Client: What surface does this minibinder cover? It has 64 residues, and its target is a putative PIN family toxin from a toxin-antitoxin system of an Acidobacteriota bacterium.

Target: MRRVTFDTNVFISALNFGGNPKRLLDMAVAREVEVAISDPIIAEIERVLRVKFKWQADEVADTLKLISSFTQRVEPKQTLDVVKSDPDDNRIVECAVESGSEAIVTHDKDLLRMKEYQGIRVVKVLDFLREGPERGR

Starting binder: SEEEKRKILRSLVEQIVSILENSTPENIDVAKVISILNKIQEVAKGDPDLLEETQAYAMSRILQ

Predicted starting complex, target first:
Amino acid sequence: MRRVTFDTNVFISALNFGGNPKRLLDMAVAREVEVAISDPIIAEIERVLRVKFKWQADEVADTLKLISSFTQRVEPKQTLDVVKSDPDDNRIVECAVESGSEAIVTHDKDLLRMKEYQGIRVVKVLDFLREGPERGR
Amino acid sequence: SEEEKRKILRSLVEQIVSILENSTPENIDVAKVISILNKIQEVAKGDPDLLEETQAYAMSRILQ
């Protein structure tokens, strides 16, 4: 099974807008792809849903429980500074490194500009979906 | 035209941004937000790259 790390905004887009991010999240729920997550990513999801998208606290709590039910939590041991422009992007790379993810799925331009880090590919949501889960086998 | 679709889509995104900026969790007009999201889906219908671009634009505007 392919293991990946989602940029925080993949979760946020799936939860608020649907579309291809939601299709990818549904694949994770179905265990067609294994998604790694870390406490900094969880905290950012909580904050963005509450502060920017105006979700009620109980809705946020329920959603975080759901996310925990199908993701693999890791505790990154390294502190990286590979993305100078946005410290939050480094939390994504740290999670991907710690988990042994094959890819980071994101729309962040700074992450995408890297193309890869230590063999971890950086790809857009639609590009990842077009690969299909079984092509990576 | 695709340029006209982009203008319509960005205008719809700005309506969502305005609702979010002027609302609390207790008073947000969820039905209006859903209506706008449905319009975005209809305008971008059949064009997954345009929909993805529009969602990225929305994320950048909302997260500012």

Consultant: It covers a hydrophobic patch formed by the target's Ile12, Phe17, Val48 and Phe53, with the Lys54 to Gln56 loop on one flank and His107, Leu126 and Arg130 on the other. The binder's third helix supplies most contacts. Every structure and outcome here is computed, and none rests on a binding measurement. Each mutant is compared with the parent, the best design so far.

Client: Take histidine in place of Leu20 and serine in place of Thr24. Leu20, in the first helix, touches target Phe53 and makes a backbone hydrogen bond to Lys54, which the loop threonine only grazes.

Consultant: The pair is predicted to destabilize the complex. Histidine still meets Phe53, but the hydrogen bond disappears. A polar ring may fit there less well than leucine.

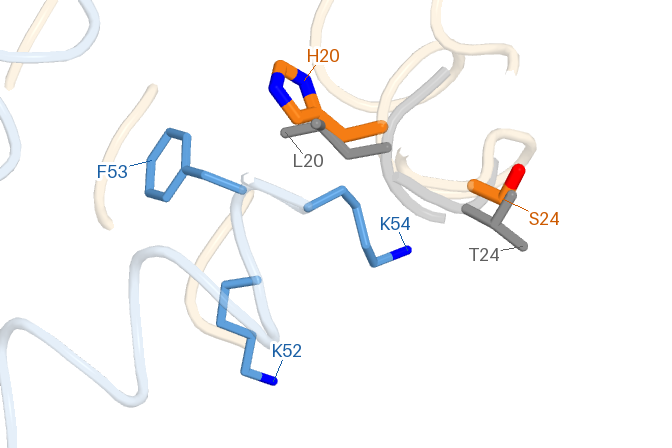
Histidine in place of Leu20 and serine in place of Thr24, with old side chains gray, new ones orange, and target Lys52, Phe53 and Lys54 blue. Throughout, dashed lines are the polar contacts of just the one model drawn; the text counts only contacts that most of the models share.

Client: And alanine in place of Pro25, with glutamate in place of Asp49? The loop proline rests against target Lys54, Trp55 and Gln56; the third-helix aspartate pairs with target Arg130.

Consultant: This mutant is predicted to stabilize the complex and becomes the parent. Alanine touches only Gln56, while glutamate keeps the salt bridge and adds target Leu126. Its longer reach may help, though neither swap is tested alone.

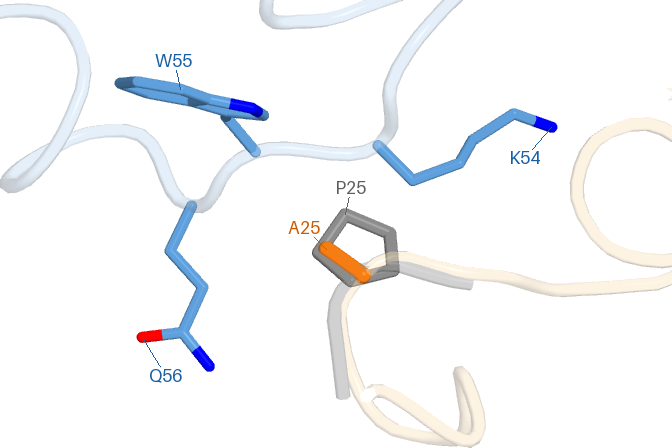
Alanine in place of Pro25, beside target Lys54, Trp55 and Gln56.

Client: What about methionine in place of Leu20, on target Phe53, and aspartate in place of Leu63, which ends the third helix against target Val48 and Lys52?

Consultant: Strong destabilization is predicted. Methionine preserves the old contacts. Aspartate trades its packing for a salt bridge to target Arg47, but lies near target Glu44. Lost hydrophobic contact and charge repulsion probably outweigh the bridge.

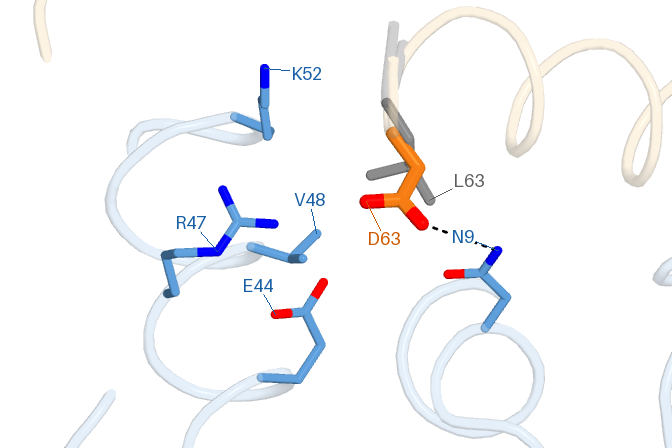
Aspartate in place of Leu63, near target Glu44, Arg47, Val48 and Lys52.

Client: Suppose it is tryptophan in place of Leu63, with methionine in place of Gln64, whose backbone bonds to target Lys52?

Consultant: That is predicted to destabilize the complex greatly. The backbone bond survives, and binder Gln55 gains one to target Gly18. Tryptophan leaves Lys52 and spreads over target Thr8, Asn9, Ile12, Glu44 and Val48. It may be too bulky: touching more residues need not mean fitting better.

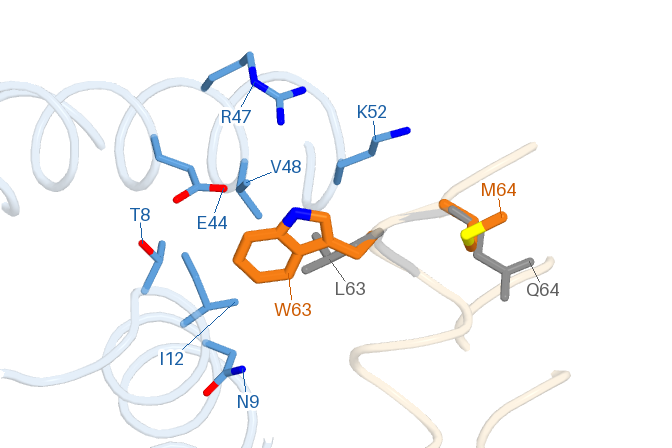
Tryptophan in place of Leu63 and methionine in place of Gln64, near target Asn9, Val48 and Lys52.

Client: How about tyrosine in place of Ala25, on target Gln56, and tyrosine in place of Met59, which reaches from the third helix to target Asn9, Ile12 and Phe17?

Consultant: The prediction is a much less stable complex. Tyr25 shifts to target Lys54, and Tyr59 loses Phe17. A rigid ring perhaps cannot follow the surface as flexible methionine does.

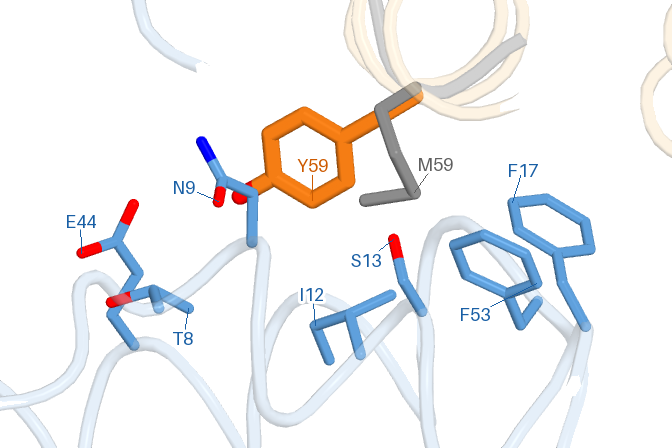
Tyrosine in place of Met59, among target Asn9, Ile12 and Phe17.

Client: And isoleucine in place of that same Met59, with tyrosine in place of Leu37, a second-helix contact of target Phe17?

Consultant: Predicted stability is essentially unchanged, and the parent stays. Tyrosine keeps Phe17, while isoleucine retains methionine's partners and adds target Ser13. Both positions seem to allow some variation.

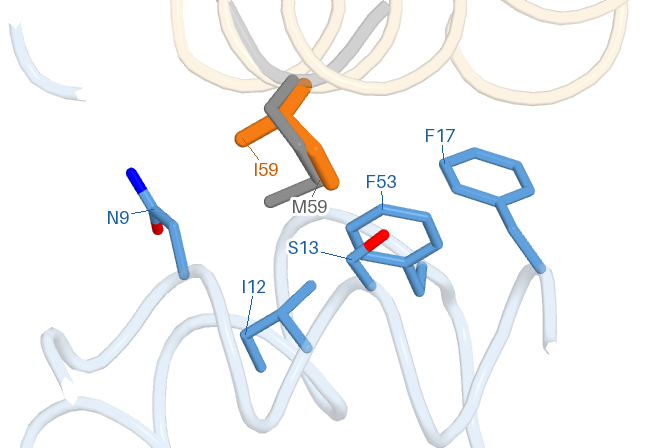
Isoleucine in place of Met59, among target Asn9, Ile12, Ser13 and Phe17.

Client: What if isoleucine in place of Met59 comes with glutamine in place of Ile62, which lies a turn further along, on target Phe53?

Consultant: This pair is predicted to destabilize the complex sharply. Gln62 touches target Lys52 and Phe53 and bonds to the Lys52 backbone, while binder Gln55 bonds to target Gly18. Since Ile59 is tolerated in the previous mutant, suspicion falls on the polar amide beside Phe53.

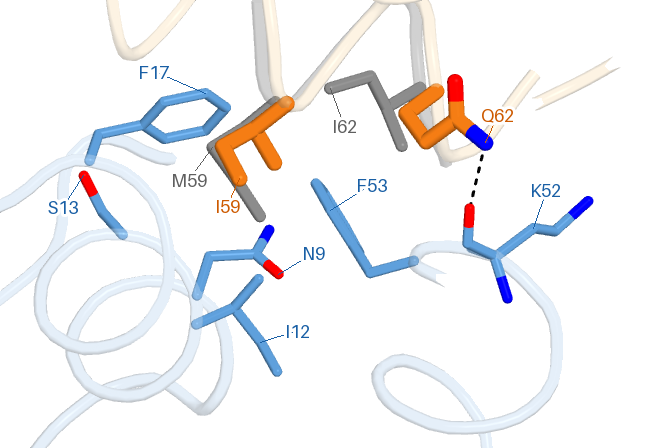
Isoleucine in place of Met59 and glutamine in place of Ile62, near target Phe17, Lys52 and Phe53.

Client: Consider leucine in place of Ala25, on target Gln56, and glutamine in place of Glu52. That third-helix glutamate touches target His107, Lys124 and Leu126, hydrogen bonding to His107 and the Leu126 backbone.

Consultant: A large loss of stability is predicted. Glutamine keeps both bonds but packs against His107 alone. Leucine meets target Lys54 and bonds through its backbone to Gln56, while binder Leu20 and Ser23 lose their bonds to Lys54. Either a disturbed loop or the missing charge could be responsible.

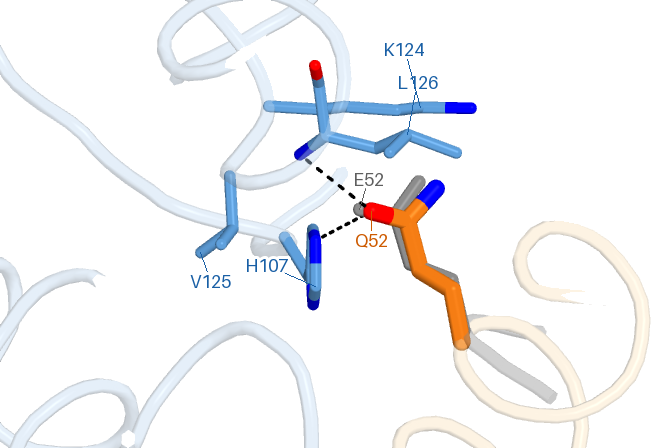
Glutamine in place of Glu52, beside target His107, Lys124 and Leu126.

Client: What of glutamate in place of Leu20, on target Phe53, and glutamate in place of Pro48, early in the third helix against target Leu126?

Consultant: They are predicted to destabilize the complex severely. Yet the old contacts persist, and Glu48 adds salt bridges to target Arg23 and Arg130. The contacts do not explain this, though burying charge against Phe53 could be costly.

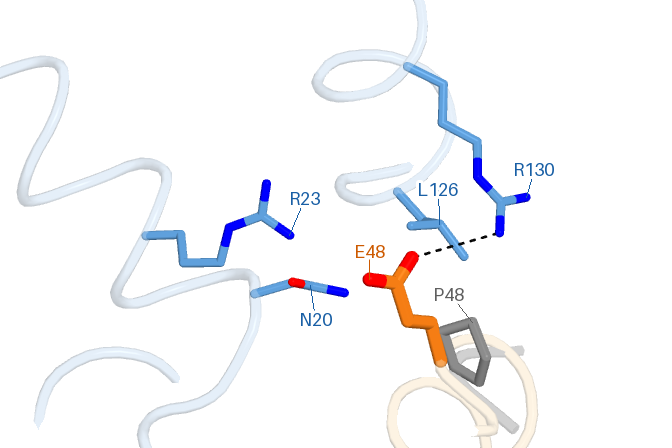
Glutamate in place of Pro48, near target Arg23, Leu126 and Arg130.

Client: And isoleucine in place of Leu20, with leucine in place of Gln64? The old backbones bond to target Lys54 and Lys52, respectively.

Consultant: The modelled complex is strongly destabilized. Both bonds remain and binder Ile62 gains Lys52, but Ile20 loses target Phe53. Isoleucine branches closer to the backbone than leucine, which may keep it from that ring.

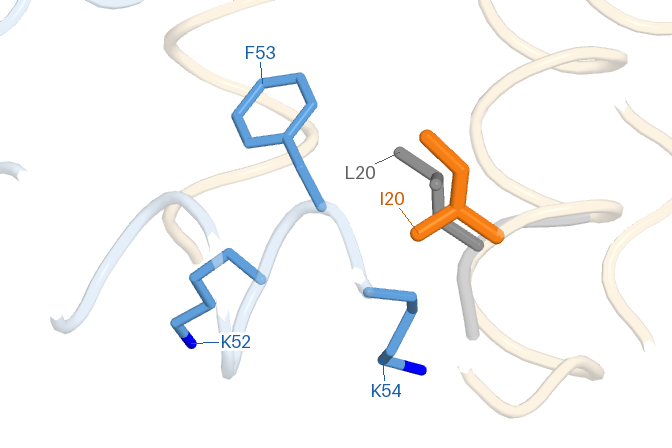
Isoleucine in place of Leu20, beside target Phe53 and Lys54.

Client: How about valine in place of Leu37 and, in the third helix, phenylalanine in place of Gln55? Both old residues touch target Phe17.

Consultant: These swaps are predicted to stabilize the complex, and both join the parent. Valine keeps Phe17, phenylalanine covers it and target Pro21, and binder Gln41 gains a hydrogen bond to the Phe17 backbone. An aromatic ring plausibly suits this nonpolar surface, although the credit belongs to the pair.

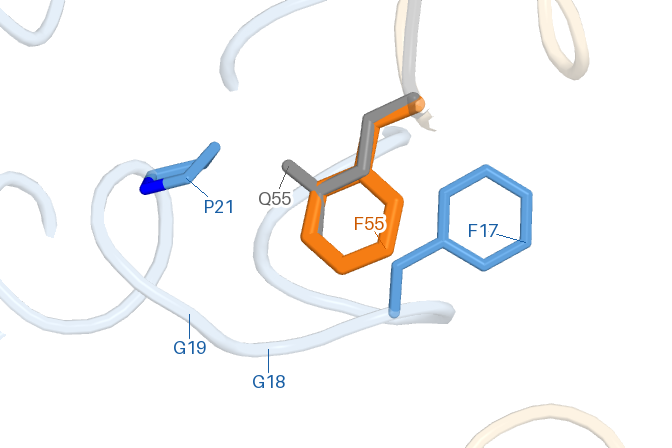
Phenylalanine in place of Gln55, beside target Phe17 and Pro21.

Client: What about isoleucine in place of Leu20 and asparagine in place of Ile62, both neighbours of target Phe53?

Consultant: Severe destabilization is predicted, with no reliable binding arrangement from which to read contacts. Weakening two hydrophobic contacts with the same ring is a plausible cause.

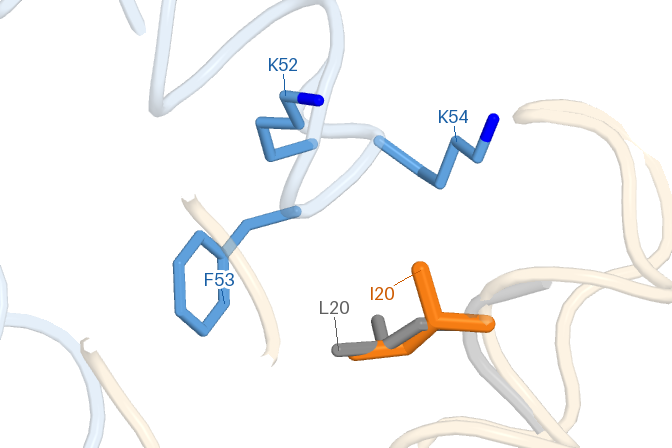
Isoleucine in place of Leu20, with target Lys52, Phe53 and Lys54.

Client: Take phenylalanine in place of Ile28, a loop residue on target Lys54, and leucine in place of Met59, now touching target Asn9, Ile12, Phe17 and Phe53.

Consultant: This is predicted to destabilize the complex. Both positions keep their partners, and leucine adds target Ser13. Elsewhere the binder gains contacts with target Val125 and His107, while its Ala25 leaves target Gln56. These mixed changes offer no clear explanation.

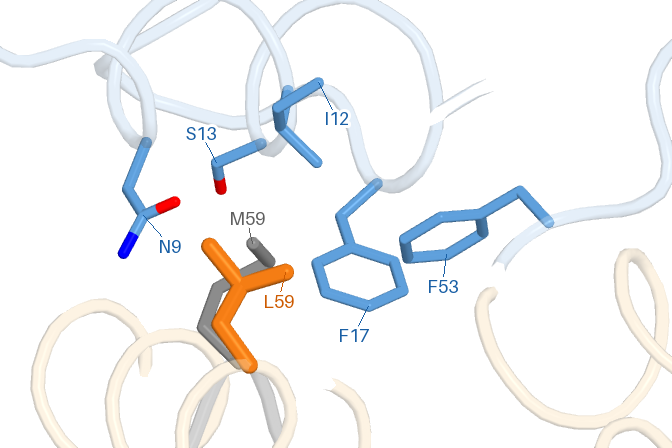
Leucine in place of Met59, among target Ile12, Ser13, Phe17 and Phe53.

Client: And alanine in place of Glu52, bonded to target His107 and Leu126, with leucine in place of Phe55, on target Phe17 and Pro21?

Consultant: The computed complex is less stable. Leucine keeps both partners and binder Ile62 gains Phe17, but alanine merely brushes His107. Losing glutamate's hydrogen bonds and packing is the likelier cost.

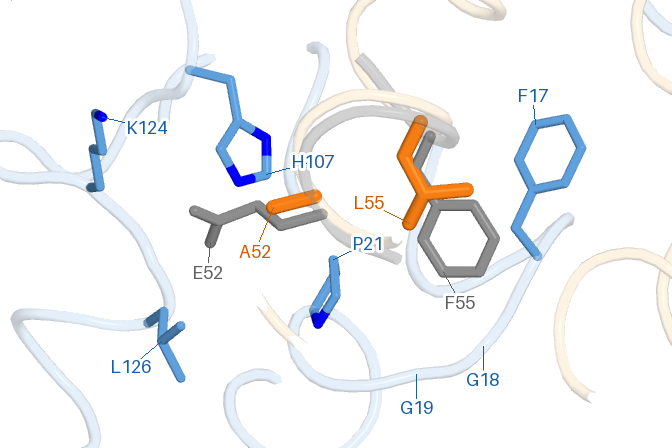
Leucine in place of Phe55 and alanine in place of Glu52, near target Phe17, Pro21, His107 and Leu126.

Client: What of tryptophan in place of Val37, on target Phe17, and glutamine in place of Leu63, on target Val48 and Lys52?

Consultant: Together they are predicted to destabilize the complex. Tryptophan stays on Phe17. Glutamine keeps Val48 and hydrogen bonds to target Asn9 but releases Lys52, so a polar bond may be poor compensation for leucine's fit.

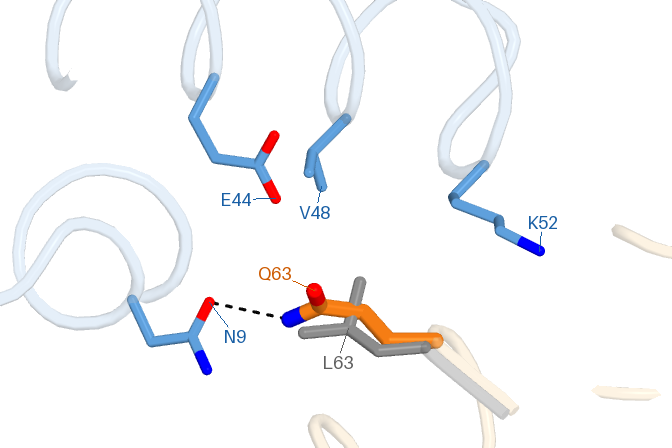
Glutamine in place of Leu63, near target Asn9, Val48 and Lys52.

Client: Suppose we have alanine in place of Val37, on target Phe17, and proline in place of Ala56, which scarcely reaches target His107?

Consultant: The predicted destabilization is large. Proline settles against His107, but alanine only skims target Asn16 and Phe17. Binder Met59 also loses Phe17, although Ile62 gains it. Proline lacks the backbone hydrogen that helical bonding needs, so it probably distorts the third helix.

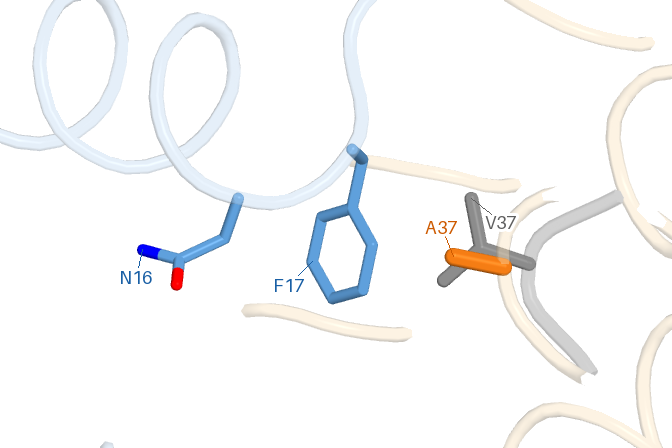
Alanine in place of Val37, beside target Asn16 and Phe17.

Client: How about lysine in place of Glu49, the partner of target Leu126 and Arg130, and lysine in place of Phe55, on target Phe17 and Pro21?

Consultant: This mutant is predicted to destabilize the complex greatly. Lys49 finds no lasting partner, and Lys55 touches Phe17 and bonds to its backbone but loses Pro21. Binder Val37, Gln41 and Pro48 lose their contacts, despite gains around target Lys52 and Lys54. Repulsion from Arg130 and charge on a nonpolar patch may both contribute.

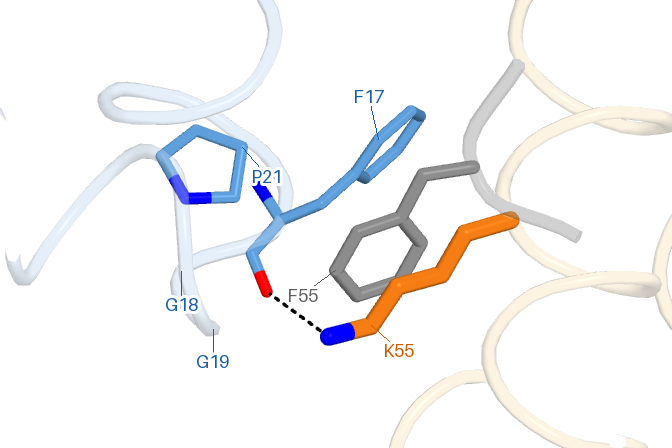
Lysine in place of Phe55, beside target Phe17 and Pro21.

Client: And glutamine in place of Ser23, whose loop backbone bonds to target Lys54, with proline in place of Leu63, on target Val48 and Lys52?

Consultant: A much less stable complex is expected. Glutamine keeps the bond, and binder Ala25 shifts from target Gln56 to Lys54. Proline loses Val48 and hardly reaches Lys52, probably leaving leucine's site unfilled.

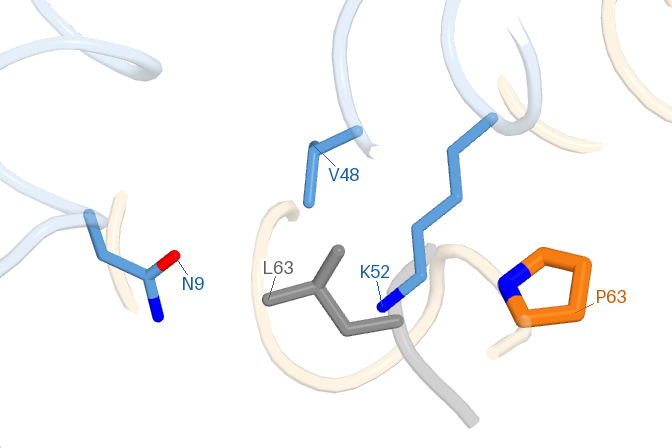
Proline in place of Leu63, near target Val48 and Lys52.

Client: What about lysine in place of Leu20, on target Phe53, and phenylalanine in place of Met59, on target Asn9, Ile12, Phe17 and Phe53?

Consultant: They are predicted to destabilize the complex severely, and the binder's placement is too uncertain to assign contacts. Charge beside Phe53 and a bulky ring in methionine's space are both possible causes.

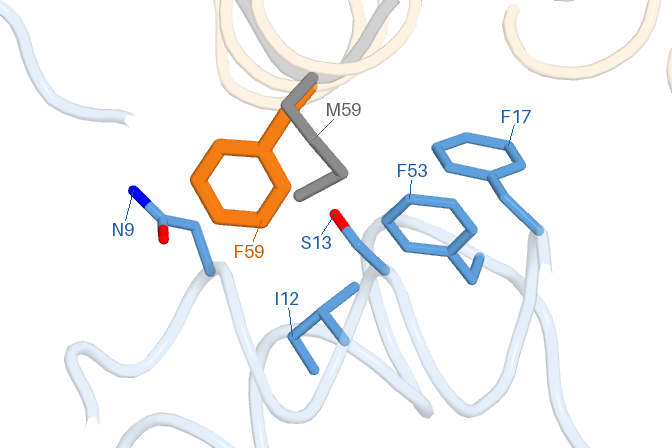
Phenylalanine in place of Met59, with target Ile12, Phe17 and Phe53.

Client: Which design comes out best?

Consultant: The one carrying alanine in place of Pro25, valine in place of Leu37, glutamate in place of Asp49 and phenylalanine in place of Gln55. Its complex is predicted to be far more stable than the starting one, with a confidently modelled interface.

Final binder: SEEEKRKILRSLVEQIVSILENSTAENIDVAKVISIVNKIQEVAKGDPELLEETFAYAMSRILQ

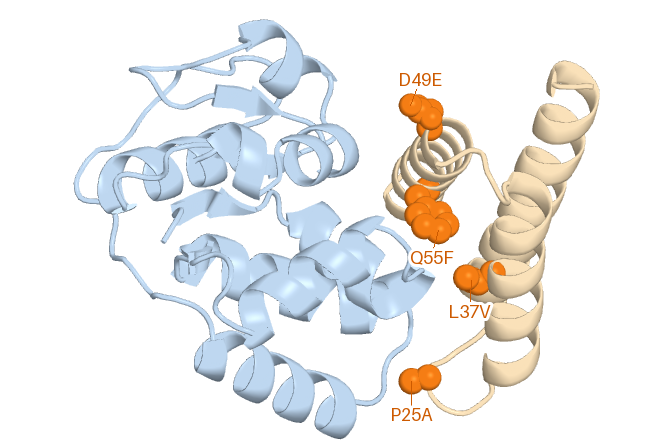
The whole final complex, with the target pale blue, the binder pale orange and side chains that differ from the start as orange spheres.

Client: So what does this target want from a binder?

Consultant: The predictions favor a closely fitted hydrophobic centre. Binder Val37, Phe55, Ala58 and Met59 surround target Phe17; binder Leu20 and Ile62 cover target Phe53; and binder Leu63 spans target Val48 and Lys52. Shape appears to matter as well, with leucine preferred at 20 and 63, and methionine or perhaps isoleucine at 59.

On one flank they favor glutamates at binder positions 49 and 52, facing target Arg130, His107 and Leu126. On the other they favor a small residue at 25 and backbone hydrogen bonds from binder positions 20, 23 and 64 to target Lys54 and Lys52.

Because the swaps come in pairs, rules for single positions remain inferences. Still, the predictions argue against polar or charged side chains at binder positions 20, 62 and 63, aromatic rings at 59 and 63, lysine at 49 and 55, and proline at 56 or 63. An extra salt bridge or hydrogen bond does not appear to repay the loss of hydrophobic fit.